# Redesigning a nanobody against CutA

The target is the bacterial divalent-cation tolerance protein CutA.

Target sequence: MTRSTPKSPIVLAWTSCPDQAGAQAIAATLVGERLAACVNRIGGVSSTYFWDGRLQEDAEVLLVMKTTAARLPDLKARLLTLHPYELPELIAVEVVGGNESYLDWVRQGVALPNEALANED

Starting nanobody, numbered sequentially along the chain: EVQLVESGGGVVQPGGSLRLSCAASGFTSRSARYSWVRQAPGKGPEWVSSIYVGLDLILYADSVKGRFTISRDNSKNTLYLQMNSLRPEDTALYYCAKEFWRSHGKIVYSSQGTLVTVSS

Modelled complex:
Amino acid sequence: MTRSTPKSPIVLAWTSCPDQAGAQAIAATLVGERLAACVNRIGGVSSTYFWDGRLQEDAEVLLVMKTTAARLPDLKARLLTLHPYELPELIAVEVVGGNESYLDWVRQGVALPNEALANED
Amino acid sequence: EVQLVESGGGVVQPGGSLRLSCAASGFTSRSARYSWVRQAPGKGPEWVSSIYVGLDLILYADSVKGRFTISRDNSKNTLYLQMNSLRPEDTALYYCAKEFWRSHGKIVYSSQGTLVTVSS
Repeated sequence: MTRSTPKSPIVLAWTSCPDQAGAQAIAATLVGERLAACVNRIGGVSSTYFWDGRLQEDAEVLLVMKTTAARLPDLKARLLTLHPYELPELIAVEVVGGNESYLDWVRQGVALPNEALANED
Repeated sequence: EVQLVESGGGVVQPGGSLRLSCAASGFTSRSARYSWVRQAPGKGPEWVSSIYVGLDLILYADSVKGRFTISRDNSKNTLYLQMNSLRPEDTALYYCAKEFWRSHGKIVYSSQGTLVTVSS
């Protein structure tokens, strides 16, 4: 009998991009490399912040990335190489629950090959 | 300091071609976007084309798609714009720009511009 392995928690992570084309390229890369199972691109976002002592407003595109806590360090490393900002936003929250079949789909979508070991040849 | 120097402007007949160059000097960053922008007489700036360094992503304005090609020679740190099938409405001052972001905040470097005139 195989021992049960603790499931990695699901996390939602956010980053902001300056335009849709760059956001789409980042999303495609993160999903294609199995660092996120899904990435939502949200337009119509206005960002307000202080920059150089002045209040600024910019239009941005928000990416919401669905992944696991186990994959988050690799996602972060990759995002920092792709992102057009020198100091890109990357913040994450843990998902406390949801549709378990969907959450398992996220886990499978980002699973490392060696986690799918052995007897399925 | 980043400096951008463009060349290749001139007068050309409709249907003709020109190739613009933009040599960049100073430090480089993998987190940058290079663009060509044009400004016709009496009009505001119009974005033409961009290339992202880190993503190797190329974009064009609809008005130039299929006629203009942006490219970059990494060894020479030089940006190019090949303009084919030129039309009178392409007449403008063309300049290149480098855009650089920290966190949300943008820094823009731009060249002074080279005039392209398309007339018979």

All structures and effects on binding described here are computed predictions, and none has been tested by experiment.

## 1. Ser31Lys + Arg33Lys

What happens when the nanobody takes on Ser31Lys + Arg33Lys? The pair is strongly favored by the calculation and becomes the parent sequence, the design on which further replacements are made and judged.

Ser31 hydrogen-bonds to the backbone of target His83, whereas Lys31 also reaches the backbone of Leu80 and Tyr85. A long side chain with a positive tip suits such backbone carbonyls. Position 33 keeps its salt bridge to target Asp19, and binder Arg30 loses its bond to Leu80. Lys31 seems the likelier source of the gain, though this step cannot separate the two.

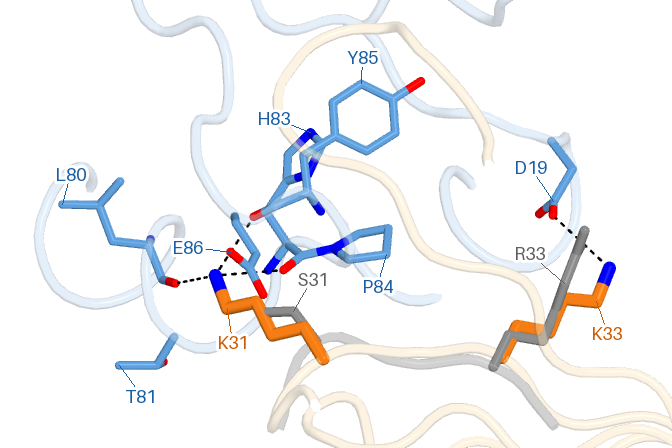
Ser31Lys + Arg33Lys near target Asp19, Leu80, His83 and Tyr85, with old side chains gray, new ones orange and target residues blue. Throughout, dashed lines are the polar contacts of just the one model drawn; the text follows the consensus of the predictions, so the two can differ.

## 2. Arg102Leu

Does removing a charge with Arg102Leu matter? The prediction is essentially unchanged, and the parent sequence stays. Both residues form backbone-to-backbone hydrogen bonds with target Glu86 and Leu87, which may explain why the side chain matters little here.

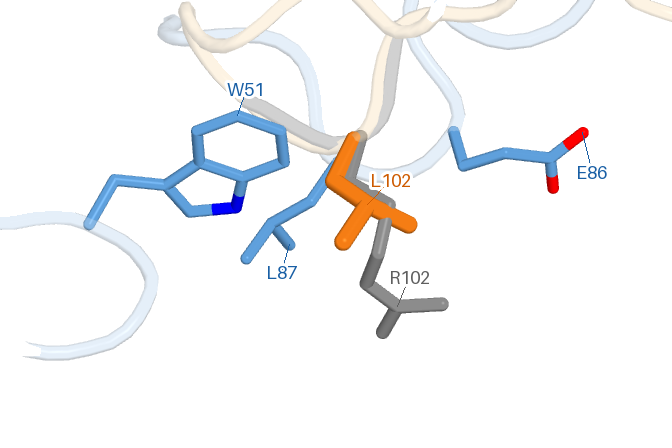
Arg102Leu beside target Trp51, Glu86 and Leu87.

## 3. Ser29Tyr + His104Tyr

How does the interface receive two tyrosines, Ser29Tyr + His104Tyr? The variant comes out behind in the prediction and is dropped.

Ser29's hydrogen bond to target Glu86 disappears. His104 lies against target Tyr49 and hydrogen-bonds to Glu60, while Tyr104 only grazes Trp51. Binder Lys31, Leu57 and Arg102 also lose contacts. The larger rings may fit these polar sites poorly, and either could be responsible.

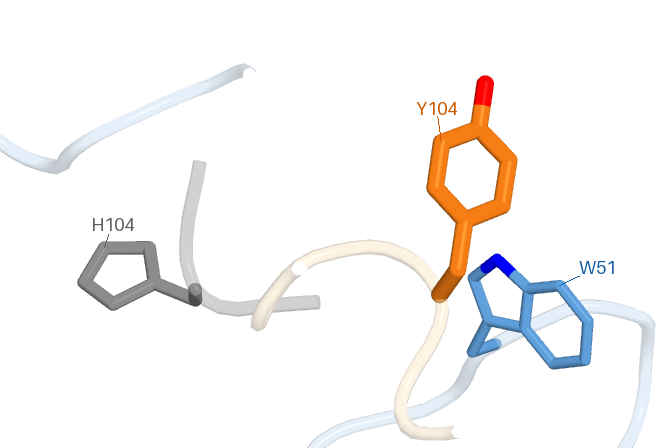
His104Tyr near target Trp51, with the old binder overlaid on the new pose.

## 4. Lys33His + Leu55Trp

What about the rings introduced by Lys33His + Leu55Trp? They are heavily disfavored by the calculation and are not kept.

In the parent sequence, Lys33 pairs with target Asp19, and Leu55 rests on the helical residues Gly22, Ala25 and Leu82. The variant cannot be placed reliably on CutA, so a lost charge pair and an oversized tryptophan are only plausible explanations.

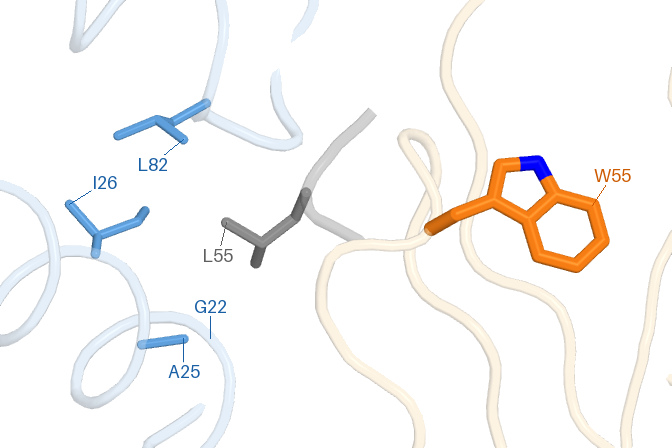
Leu55Trp overlaid on the earlier design's pose, near target Gly22, Ala25, Ile26 and Leu82.

## 5. Lys31His

How does Lys31His fare on its own? It falls behind in the prediction, so lysine stays.

His31 lies along target Pro84, Tyr85 and Glu86 and keeps the backbone bond to His83, but loses those to Leu80 and Tyr85. Binder Ser29 also releases Glu86. Added packing apparently cannot replace the polar contacts that lysine reaches.

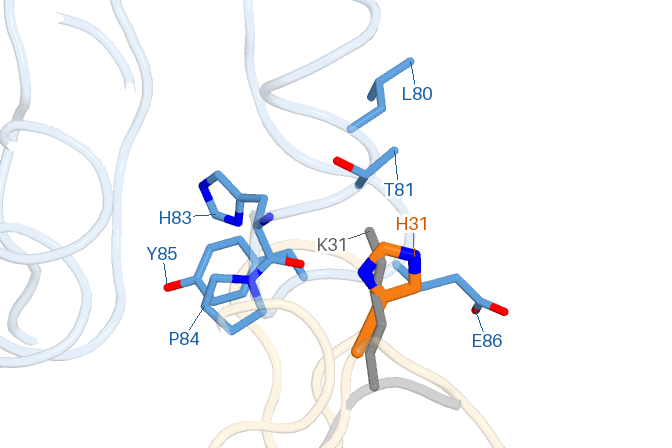
Lys31His among target Leu80, His83, Pro84, Tyr85 and Glu86.

## 6. Lys31Ser + Gly105Pro

What follows from Lys31Ser + Gly105Pro? This pair comes out far behind in the prediction and is discarded.

Ser31 again bonds only to the backbone of target His83. Pro105 touches target Tyr49 and Trp51 but loses glycine's backbone hydrogen bond to Tyr49, perhaps because proline has no amide hydrogen. Binder His104 also stops packing against Glu60. Both replacements may contribute.

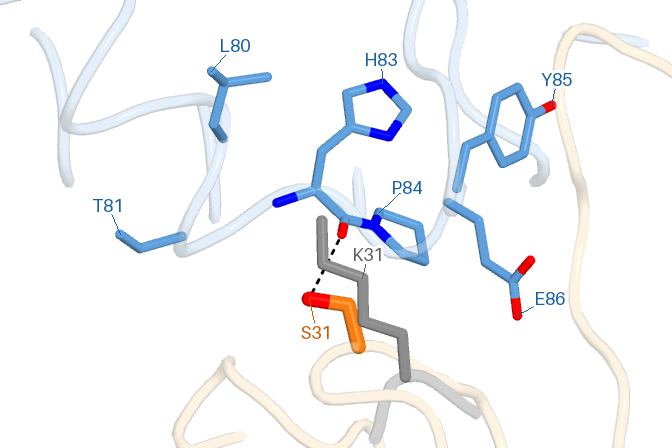
Lys31Ser beside target Leu80, His83, Pro84 and Tyr85.

## 7. His104Phe

What does a nonpolar ring do in His104Phe? The calculation strongly disfavors it, and histidine remains.

Phe104 still sits against target Tyr49 and Glu60, and its backbone bonds to Tyr49, but its ring cannot hydrogen-bond to Glu60. Binder Ser29 and Lys31 lose contacts too. Tyrosine also missed the Glu60 bond in step 3, suggesting that this site needs histidine's well-placed ring nitrogen.

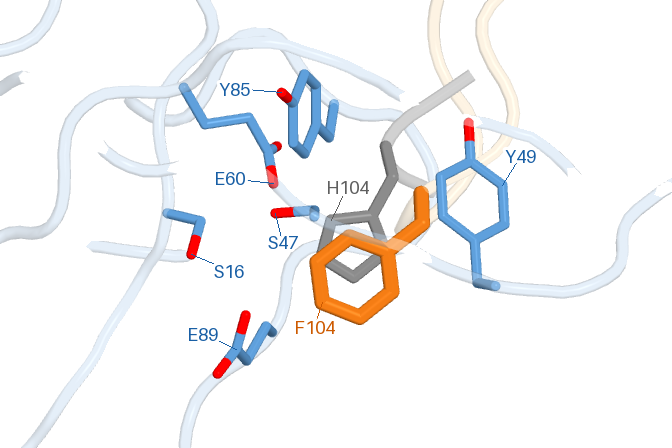
His104Phe with target Tyr49, Glu60 and their neighbors.

## 8. Gly105His

What if Gly105His adds a side chain where there was none? The replacement is favored by the calculation and enters the parent sequence.

Glycine offers only a backbone bond to target Tyr49. His105 packs against both Tyr49 and Trp51 and hydrogen-bonds to each. A polar ring seems well matched to these strand aromatics, which carry polar groups of their own.

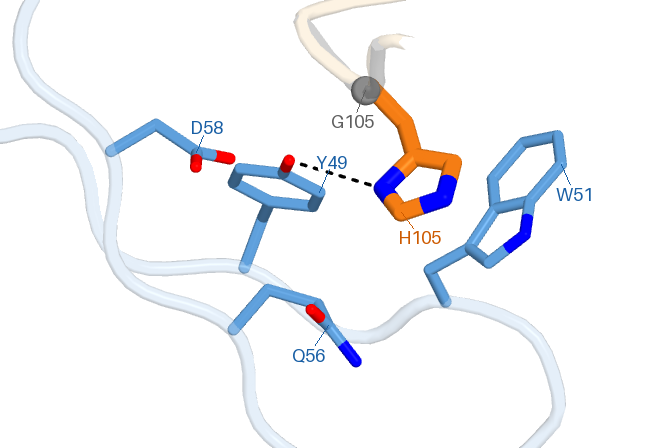
Gly105His beside target Tyr49, Trp51, Gln56 and Asp58.

## 9. Leu57Tyr + Trp101Leu + Arg102Ile + His105Ile

Where does Leu57Tyr + Trp101Leu + Arg102Ile + His105Ile land? Far behind in the prediction, leaving the parent sequence intact.

No dependable arrangement of the complex emerges, so only the old contacts can be read. Trp101 covers target Pro18, Pro84 and Tyr85, Leu57 meets Ala21 and Ala25, and Arg102 and His105 touch Trp51. Losing tryptophan's broad face and histidine's hydrogen bonds could be costly, but no replacement is isolated.

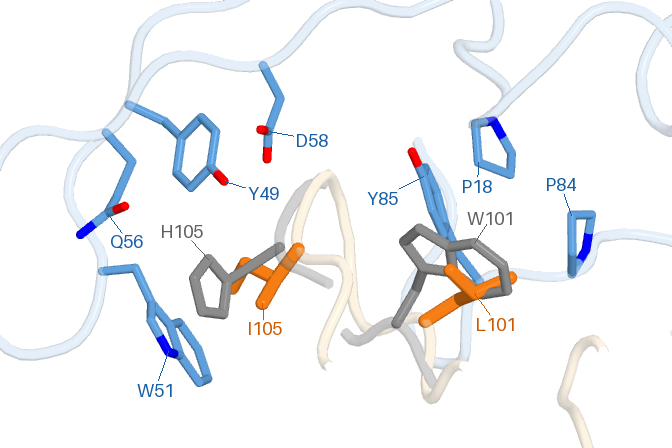
Trp101Leu + His105Ile with target Pro18, Tyr49, Trp51, Pro84 and Tyr85.

## 10. Ser103Thr

Does the extra methyl group of Ser103Thr make a difference? The prediction is about level, so serine stays in this step. Thr103 keeps the packing against target Leu87 and adds a hydrogen bond to its backbone, without evident benefit.

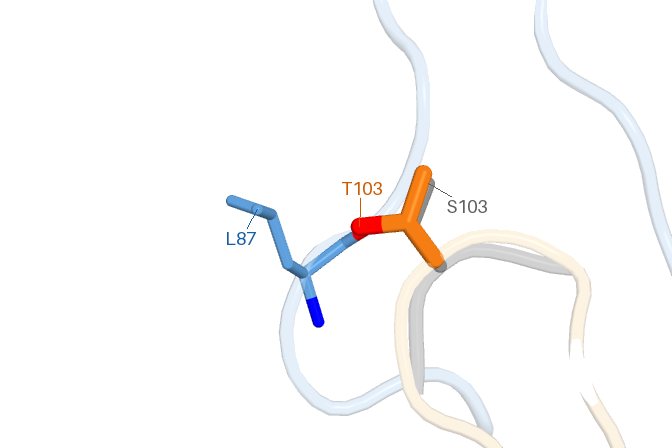
Ser103Thr next to target Leu87.

## 11. Arg30Lys + Gly54Met + Ser103Thr + Val108Tyr

How does Arg30Lys + Gly54Met + Ser103Thr + Val108Tyr compare? It comes out ahead in the prediction, and all four replacements join the parent sequence.

Gly54 merely brushes target Thr81 and Leu82, whereas Met54 lays a flexible, nonpolar chain on Pro84. Thr103 bonds to the Leu87 backbone, and positions 30 and 108 make no lasting contact before or after. Binder Tyr52 gains packing on Asp19, while Leu59 leaves Ala21. Since Ser103Thr alone was neutral, Met54 is a plausible but unproven source of the gain.

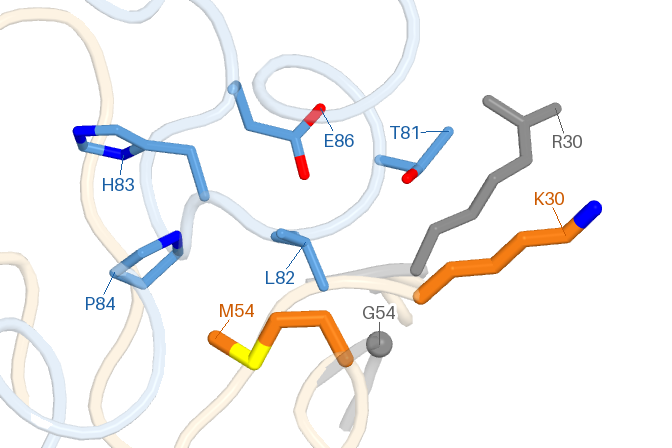
Gly54Met + Arg30Lys with target Thr81, Leu82, His83, Pro84 and Glu86.

## 12. Lys33Gly + Ile107Asp

What comes of shifting the charge with Lys33Gly + Ile107Asp? The pair is sharply disfavored by the calculation and is set aside.

Gly33 cannot form the salt bridge to target Asp19. Ile107 only skims target Trp51, and Asp107 has no stable partner. The missing salt bridge is the likelier cause, although added negative charge may also be unwelcome near this acidic surface.

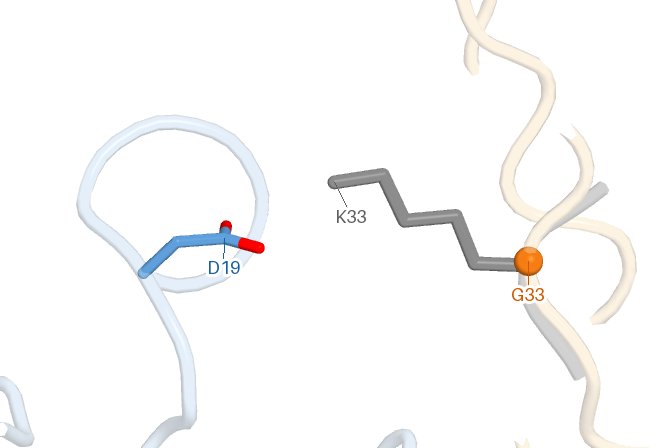
Lys33Gly opposite target Asp19.

## 13. Arg102Leu

How does Arg102Leu behave in the present parent sequence? This time it comes out behind in the prediction, and arginine stays.

Leu102 keeps contact with target Trp51, adds packing on Glu86 and makes a backbone bond with Leu87. Elsewhere, however, binder Met54 leaves Pro84 and Tyr52 stops packing on Asp19. Both of those contacts arose after step 2, which may explain the different answer.

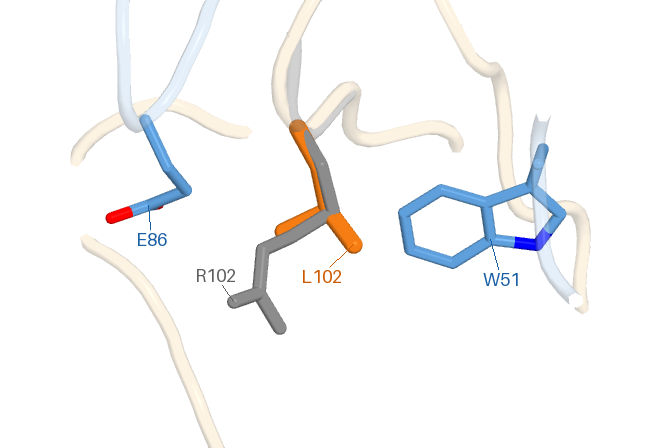
Arg102Leu with target Trp51 and Glu86.

## 14. Arg102Gln

And what of the polar but uncharged Arg102Gln? The calculation finds little difference, so the parent sequence stands.

Like leucine, Gln102 touches target Trp51 and Glu86, but the packing of binder Met54 and Tyr52 survives. A positive charge at this position therefore seems dispensable.

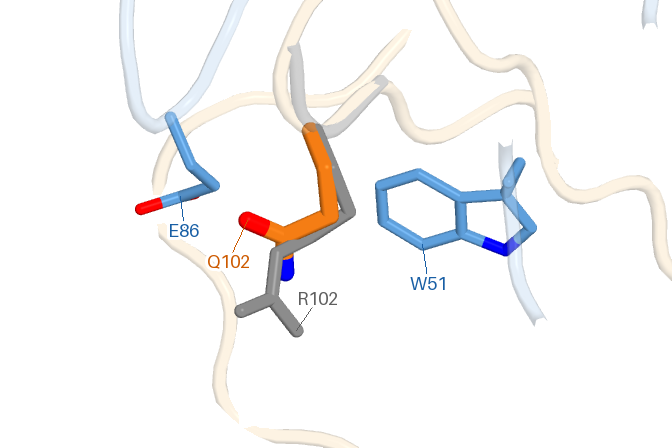
Arg102Gln with target Trp51 and Glu86.

## 15. Leu57Ile + Ile107Val

Do the conservative replacements Leu57Ile + Ile107Val register? They are disfavored by the calculation and are not carried forward.

Position 57 shifts from target Ala21 to Ala25, and position 107 loses its faint touch on Trp51. Binder Leu59 regains Ala21, but Leu55 leaves Gly22 and His105 loses its hydrogen bond to Tyr49. Small changes in shape may reseat the binder, though either replacement could be the cause.

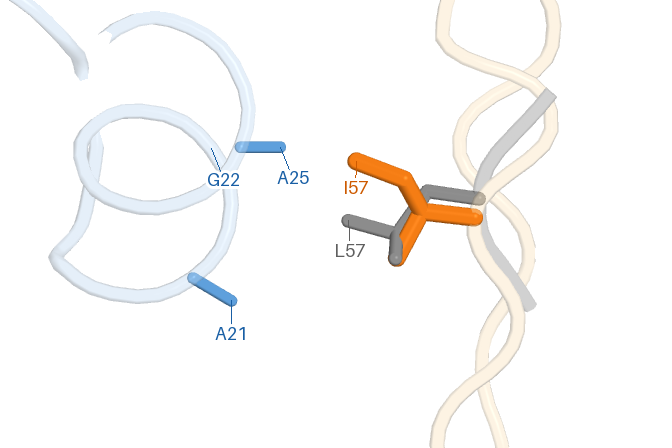
Leu57Ile beside target Ala21, Gly22 and Ala25.

## What CutA wants from a binder

The best design is that of step 11, which comes out far ahead of the start in the prediction and has a confidently modeled interface. It carries Arg30Lys + Ser31Lys + Arg33Lys + Gly54Met + Ser103Thr + Gly105His + Val108Tyr.

Final sequence: EVQLVESGGGVVQPGGSLRLSCAASGFTSKKAKYSWVRQAPGKGPEWVSSIYVMLDLILYADSVKGRFTISRDNSKNTLYLQMNSLRPEDTALYYCAKEFWRTHHKIYYSSQGTLVTVSS

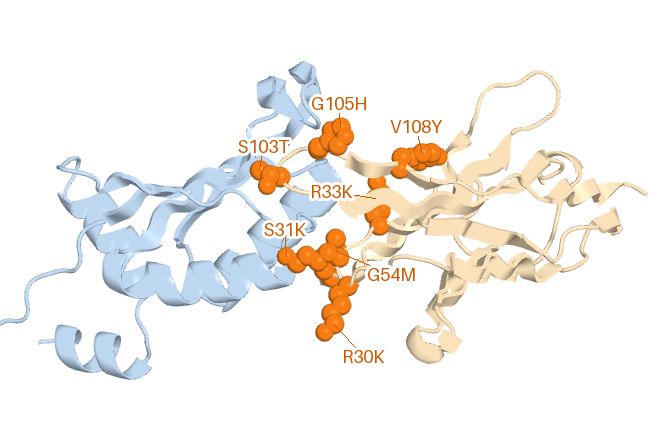
The whole final complex, with the target pale blue, the binder pale orange and side chains that differ from the start as orange spheres.

The predictions favor lysine at binder position 31 to reach the backbone of target Leu80, His83 and Tyr85, and a positive residue at 33 facing Asp19. They favor histidine at 104 for target Glu60 and at 105 for Tyr49 and Trp51. Single replacements support the choices at 31, 104 and 105.

With less direct evidence, they favor keeping binder Trp101 and Met54 against target Pro84, Leu55 and Leu57 on the target's helices, and Ser29 bonded to Glu86. Position 102 accepts arginine or glutamine, and 103 serine or threonine.

The predictions disfavor trading well-placed hydrogen bonds for packing alone, along with combinations that remove the charge at 33 or put bulky rings at 29, 55 or 57. They also warn against assuming that a replacement tolerated in one parent sequence will be tolerated in another.